# Reading an antibody interface with PilZ

The target is the type IV pilus assembly protein PilZ from Desulfovibrionaceae: MDISFDSKNAARGAFRTSLPGLVIKISGYPEPHNVKDFSVNGLAFASGKDKFEVDSQFEIDFILGKKVILSGLVVKVVRDIGKGLIGCVFVDLNKYQEERLDKLVLEVQKRMILLRKQKGVSA

The starting antibody Fv, numbered sequentially along each chain, is: VH: QVQLVQSGAEVKKPGASVKVSCKAFGYDFTDSFTHWVRQAPGQGLEWVGWIYNDSDKTNYAQKFQGRVTMTRDTSISTAYMELSRLRSDDTAVYYCARSEVFKQELDIWGQGTMVTVSS VL: DIQMTQSPSSVSASVGDRVTIACRASESVLNMLNWYQQRPGKAPQLLIYAAKQLQSGVPSRFSGSGSGTDFTLTINSLQPEDFATYYCQQSLRDPLTFGGGTKLEIK

Backbone model:
């Protein structure tokens, strides 16, 4: 899969992902949401027009480009960060999901370092 | 290099206010939180609150609600904590610390600012 | 609020010893548990995040383990510079809360 870079998002209030083209699809919400950053513990994502209450839970899929790369993750909202950012944590991960998430985090970190070196952007 | 540099020590009387500054170097200040953590002499660490540096959104520990105000000036990459109606048990070293947007581990700390409240 | 309990409150050990420090959360914090080292007169420094991940520049003699409510910091082959106070901290929910600290004294 070729990854297309969007290295610039200059709009004020615009949300930037940690890897261009990485979004989540939230069960019950029609629009994908941009990922600000993520880790093995959880993620921050852009709420857009939708509202998310602290302690609510829902299922997400990670999508890169048009491909679902990790599905069926349950998250719980733990923070309203402000400026349209919602912080949440993964809950009840099974061993497969944990292993896949560990690998995804590492691959995204490795890819971002490489992309920044190619574009001359300081990490 | 990545670092946080705080303003100097303060001596205040009970009832006064103090404003501590925390200037960030070497990273994108707006892509982070600034946390404030205090440590009374001989005691452990106590979280005061955070500000998200890309907005004026804050969250304070309950015991400081109504007495603390956290602000920032993104043009100079500086966060501030103001604590009002000081009392002797506010005597502590006040640290600023950074976390990334989701991750709440405090990976960079300022050197600390001693605030002494005495009559 | 999530209460963090550390044990022991202090420990004396010799250079070369293996030291283990425990941290217990009052409710599950998943793996969102961090460890800090504070040398006398200095600011705390992050040692371990996400329960077991070493912060850049931290010596490999430090390790973390645990998940949920029970966590452990281990120092293998204790060195003189490890004399410090160690704090655990949960980062799952606000307010962020720290353990009471463990003072490590080196004989």
């Amino acid at each position: 899969m070729d990854i297309s870079f969007d290295s610039k998002n200059a709009a004020r209030g615009a949300f930037r992902t940690s890897l261009p083209g990485l979004v989540i699809k939230i069960s019950g919400y029609p629009e994908p949401h941009n990922v600000k950053d993520f880790s093995v513990n959880g993620l921050a994502f852009a709420s857009g027009k939708d509202k998310f209450e602290v302690d609510s839970q829902f299922e997400i899929d990670f999508i890169l480009g048009k491909k679902v790369i990790l599905s069926g993750l349950v998250v719980k909202v733990v923070r309203d960060i402000g400026k349209g950012l919602i912080g949440c944590v993964f809950v009840d991960l099974n061993k497969y999901q944990e292993e896949r998430l560990d690998k995804l985090v590492l691959e995204v970190q490795k890819r971002m370092i490489l992309l920044r070196k190619q574009k001359g952007v300081s990490a | 290099q990545v670092q946080l540099v705080q303003s100097g020590a303060e001596v205040k009387k009970p009832g006064a206010s103090v404003k501590v500054s925390c200037k960030a170097f070497g990273y994108d200040f707006t892509d982070s939180f600034t946390h404030w953590v205090r440590q009374a002499p001989g005691q452990g660490l106590e979280w005061v609150g955070w500000i998200y540096n890309d907005s004026d959104k804050t969250n304070y520990a309950q015991k400081f609600q109504g007495r603390v105000t956290m602000t920032r000036d993104t043009s100079i990459s500086t966060a501030y904590m103001e604590l009002s109606r000081l009392r002797s048990d506010d005597t502590a070293v006040y640290y600023c610390a950074r976390s990334e947007v989701f991750k709440q581990e405090l990976d960079i700390w300022g050197q600390g600012t001693m605030v002494t409240v005495s009559s | 609020d999530i209460q963090m309990t550390q044990s022991p409150s202090s420990v004396s050990a010799s250079v070369g010893d293996r030291v283990t420090i425990a941290c217990r959360a009052s409710e599950s914090v998943l793996n969102m548990l961090n460890w800090y080292q504070q040398r006398p007169g200095k600011a705390p420094q992050l040692l371990i995040y996400a329960a077991k991940q070493l912060q850049s520049g931290v010596p490999s003699r430090f390790s973390g383990s645990g998940s949920g409510t029970d966590f452990t910091l281990t120092i293998n082959s204790l060195q003189p510079e490890d004399f410090a106070t160690y704090y655990c901290q949960q980062s799952l929910r606000d307010p962020l809360t720290f353990g009471g600290g463990t003072k490590l004294e080196i004989k």

All structures and effects described here are predictions from a structural model, plausible but untested by experiment.

## Light-chain CDR1 and heavy-chain CDR3

The first mutant carries light-chain M32->Q, replacing a methionine that rests against target N41 and V89. The calculation strongly favors it, so it becomes the template, the best design so far and the basis for the next mutant. Glutamine keeps the V89 contact while the antibody shifts, bringing heavy-chain F33 and W50 against target R79 and moving heavy-chain E100 away from the like charge of target D37. The benefit may owe more to this repositioning than to any local contact.

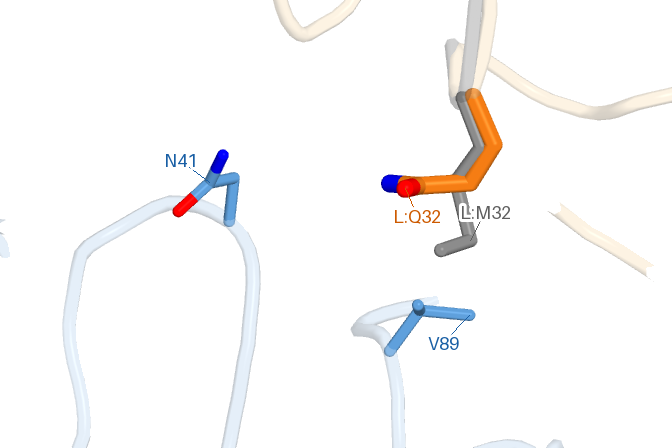
Light-chain M32->Q near target N41 and V89, with the old binder laid onto the new pose, the old side chain gray, the new one orange and target residues blue. Throughout, dashed lines are the polar contacts of just the one model drawn; the description keeps to bonds found in a majority of the models.

Heavy-chain K103->A trims a lysine that only grazes target R79. This is expected to hurt badly. The model cannot place the mutant reliably, and so slight a contact does not explain so large a loss.

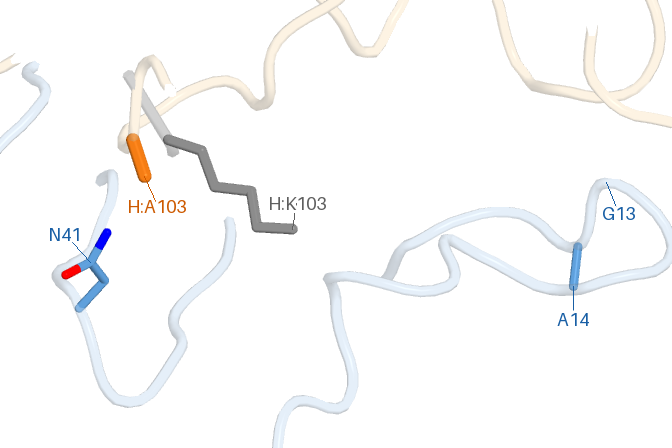
Heavy-chain K103->A, with target G13, A14 and N41.

Light-chain Q32->E turns the amide lying against target V89 into an acid. The mutant is strongly disfavored, and no dependable binding arrangement emerges. Since the two side chains are nearly the same shape, the likely problem is charge: a carboxylate is costly to withdraw from water beside a valine.

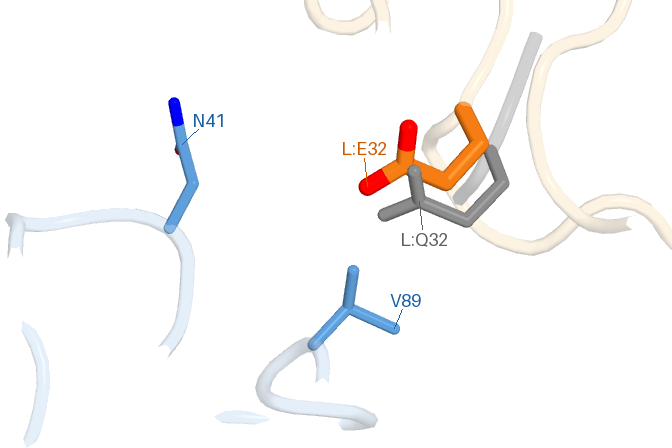
Light-chain Q32->E beside target N41 and V89.

## Heavy-chain CDR1

Heavy-chain D28->E lengthens an acidic residue that has no consistent contact with the target. The substitution is expected to help and joins the template. The glutamate just brushes target G13, while heavy-chain V101 and K103 settle against target I81 and S39, respectively. The gain is probably indirect.

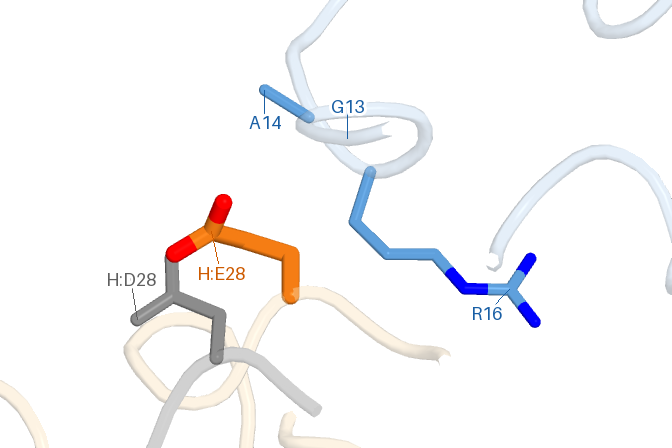
Heavy-chain D28->E, with target G13, A14 and R16.

Heavy-chain F33->L replaces a ring that lies against target R79 and I81. The calculation disfavors this by a wide margin. Leucine scarcely reaches I81, the antibody shifts, and heavy-chain W50 and Q104 also lose their contacts with R79. The broad ring appears to support a whole cluster around that arginine.

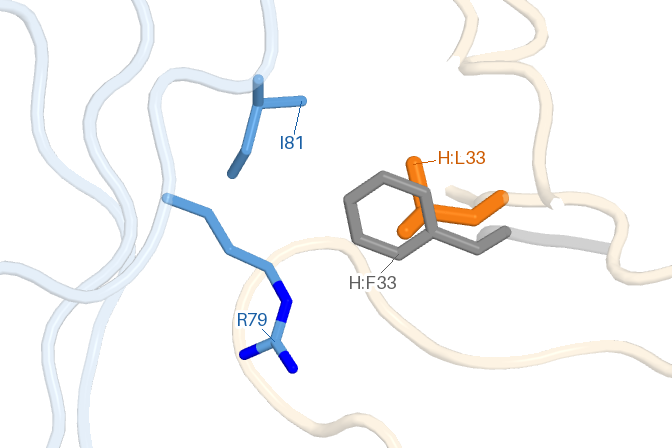
Heavy-chain F33->L beside target R79 and I81.

Heavy-chain F33->I puts a differently branched side chain at the same site beside target R79 and I81. It too is expected to hurt greatly. Isoleucine makes only a glancing contact with I81, and the same cluster comes apart. Together these mutants suggest that hydrophobicity is insufficient here without the reach and flat face of the ring.

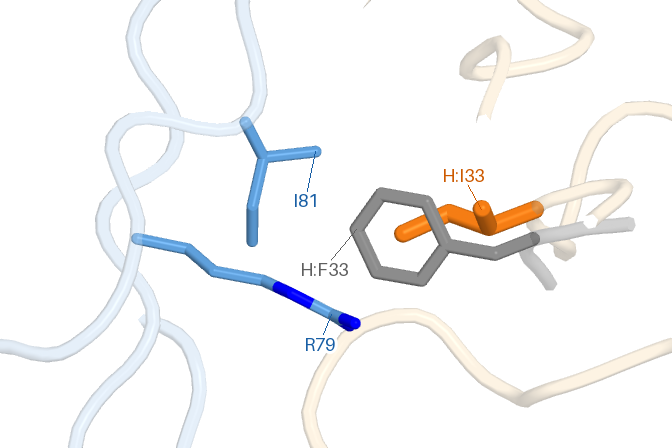
Heavy-chain F33->I beside target R79 and I81.

## Along the target strand from K76 to G82

Light-chain L92->F enlarges a residue in loose contact with target K76, V78 and V89. The mutant is heavily disfavored. With no trustworthy complex to inspect, the cause is uncertain, though a rigid ring may not fit where leucine does.

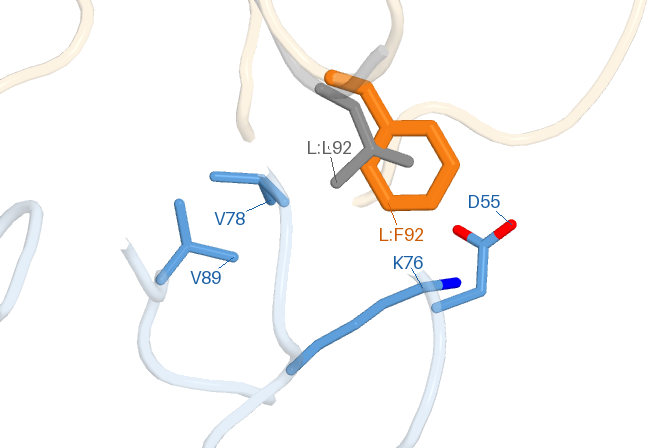
Light-chain L92->F laid onto the template's pose, with target D55, K76, V78 and V89.

Heavy-chain K57->Q neutralizes a lysine that forms a salt bridge with target D80 and a hydrogen bond to its backbone. The calculation strongly disfavors the change. Glutamine lies against target I81 and G82 but reproduces neither interaction with D80, and heavy-chain Y52 and D54 lose their packing against target K83. The positive charge probably anchors this loop.

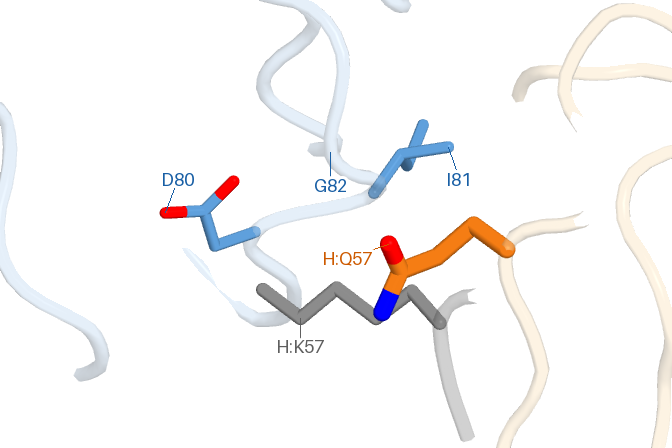
Heavy-chain K57->Q, with target D80, I81 and G82.

## Light-chain CDR2

Light-chain Q53->R alters a glutamine with no lasting target contact. It is favored by the calculation and is carried forward in the template. Arginine reaches target V40 and forms a salt bridge with D102 on a target helix, while heavy-chain F102 gains a backbone hydrogen bond to target S39. Its length and charge seem to recruit an acidic partner that glutamine leaves unused.

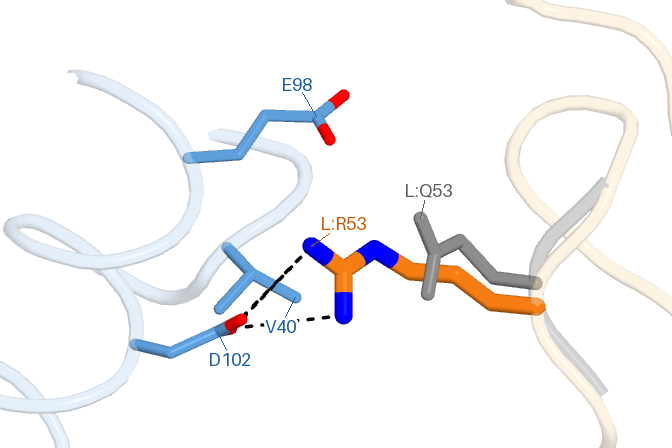
Light-chain Q53->R, with target V40, E98 and D102.

## Heavy-chain contacts with target R79 and K36

Heavy-chain Q104->G removes a side chain that hydrogen-bonds to target R79 and leans on V89. This is expected to hurt severely. Glycine holds no contact, the antibody moves, and heavy-chain F102 loses its hydrogen bond to target S39. A new backbone hydrogen bond from heavy-chain K103 to R79 does not compensate. Both the lost contacts and a more flexible loop could contribute.

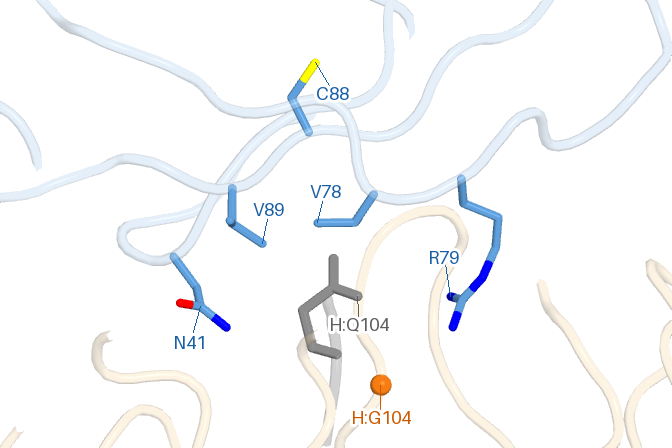
Heavy-chain Q104->G among target N41, V78, R79, C88 and V89.

Heavy-chain D31->N takes the charge from an aspartate salt-bridged to target K36. The calculation is essentially indifferent, and the template keeps D31. Asparagine only skims target K36 and D37. The bridge apparently adds little, as often happens when water competes for an ion pair.

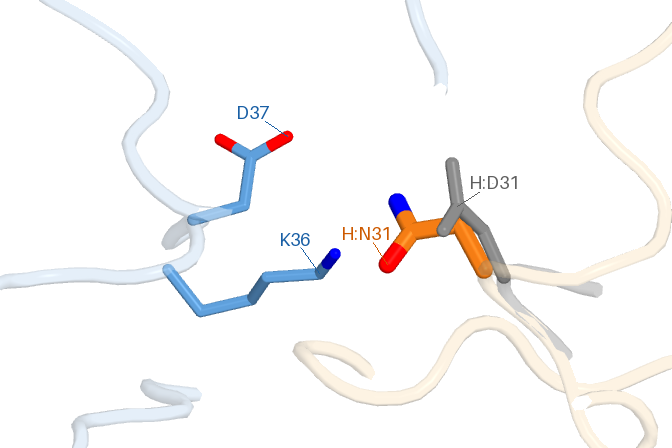
Heavy-chain D31->N near target K36 and D37.

Heavy-chain W50->N puts a small amide in place of the indole resting on target R79. The mutant is strongly disfavored. Asparagine makes no stable contact, and in the shifted complex heavy-chain F33 also leaves R79. The two aromatic residues likely work together to seat the arginine.

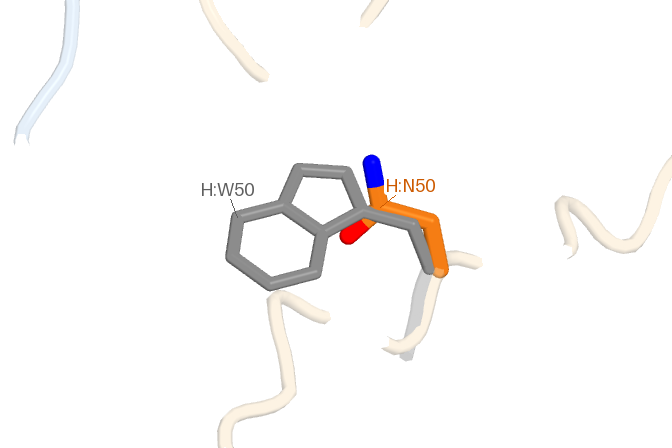
Heavy-chain W50->N, with the old binder laid onto the new pose and no target residue close enough to draw.

## Around target N41 and D55

Light-chain Q32->Y replaces a glutamine that, in the current template, hydrogen-bonds to target N41 and touches V89. The substitution is expected to hurt a great deal. Locally, tyrosine looks attractive: it packs against both residues and hydrogen-bonds to the backbone of target N41 and F90. Elsewhere, however, heavy-chain K57 loses its salt bridge to target D80, and heavy-chain Y52 leaves target G82 and K83. Accommodating the ring may cost the heavy chain its fit.

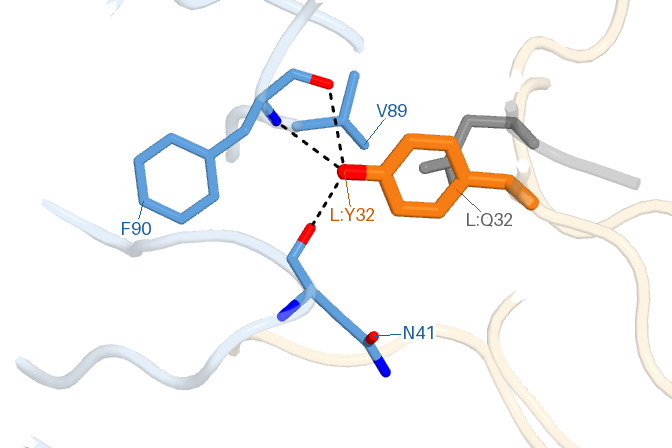
Light-chain Q32->Y, with target N41, V89 and F90.

Light-chain R93->K exchanges an arginine that pairs with target D55 but also sits near the positive target K76. The predicted effect is about neutral, so R93 stays. Lysine engages neither residue, and the lost attraction may be offset by the relieved repulsion.

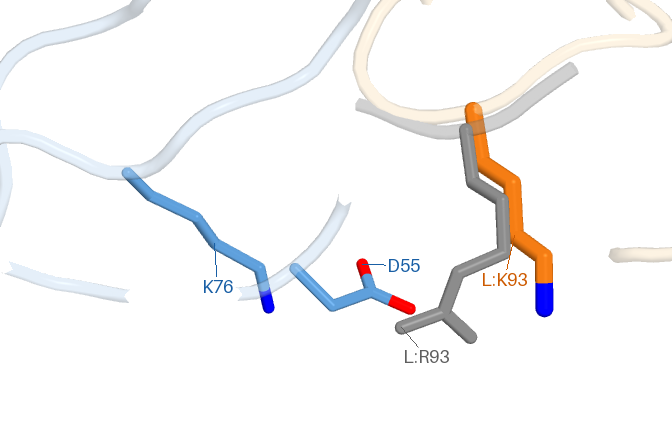
Light-chain R93->K near target D55 and K76.

Heavy-chain E105->N shortens and neutralizes a side chain hydrogen-bonded to target N41. The calculation shows no clear preference, leaving the template unchanged. Asparagine loses that bond and light-chain Y49 also leaves N41, while heavy-chain E28 gains a salt bridge with target R16. These changes may roughly cancel.

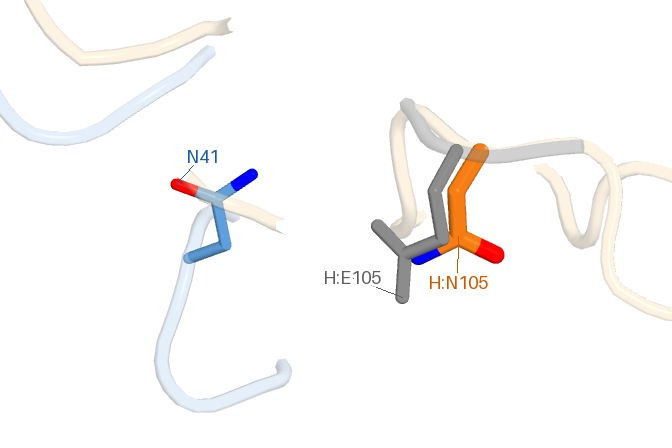
Heavy-chain E105->N near target N41.

## The interface as a whole

The best design of the series combines light-chain M32->Q, heavy-chain D28->E and light-chain Q53->R, and the calculation strongly favors it over the start.

Its sequence is: VH: QVQLVQSGAEVKKPGASVKVSCKAFGYEFTDSFTHWVRQAPGQGLEWVGWIYNDSDKTNYAQKFQGRVTMTRDTSISTAYMELSRLRSDDTAVYYCARSEVFKQELDIWGQGTMVTVSS VL: DIQMTQSPSSVSASVGDRVTIACRASESVLNQLNWYQQRPGKAPQLLIYAAKRLQSGVPSRFSGSGSGTDFTLTINSLQPEDFATYYCQQSLRDPLTFGGGTKLEIK

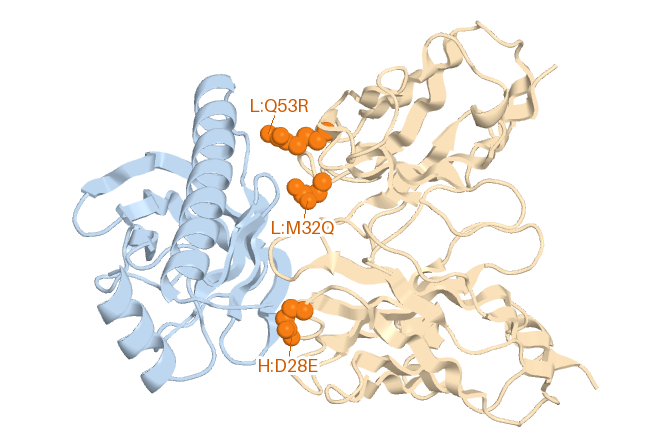
The final complex, with the target pale blue, the antibody pale orange and the side chains that differ from the start as orange spheres.

The predictions favor a binder built around the target strand bearing R79, D80 and I81. On the heavy chain, that means aromatic rings at 33 and 50, a positive charge at 57 and a hydrogen-bonding glutamine at 104. Lysine is preferred to alanine at heavy-chain 103, and glutamate to aspartate at heavy-chain 28, for less evident reasons. On the light chain, the predictions favor a neutral amide at 32, facing target N41 and V89, and a long positive side chain at 53, reaching target D102.

Heavy-chain 31 and 105 and light-chain 93 tolerate the polar replacements tried. The changes to avoid, by this calculation, are shrinking the residues around target R79, neutralizing the partner of target D80, placing an acid or a large ring at light-chain 32, and putting phenylalanine at light-chain 92.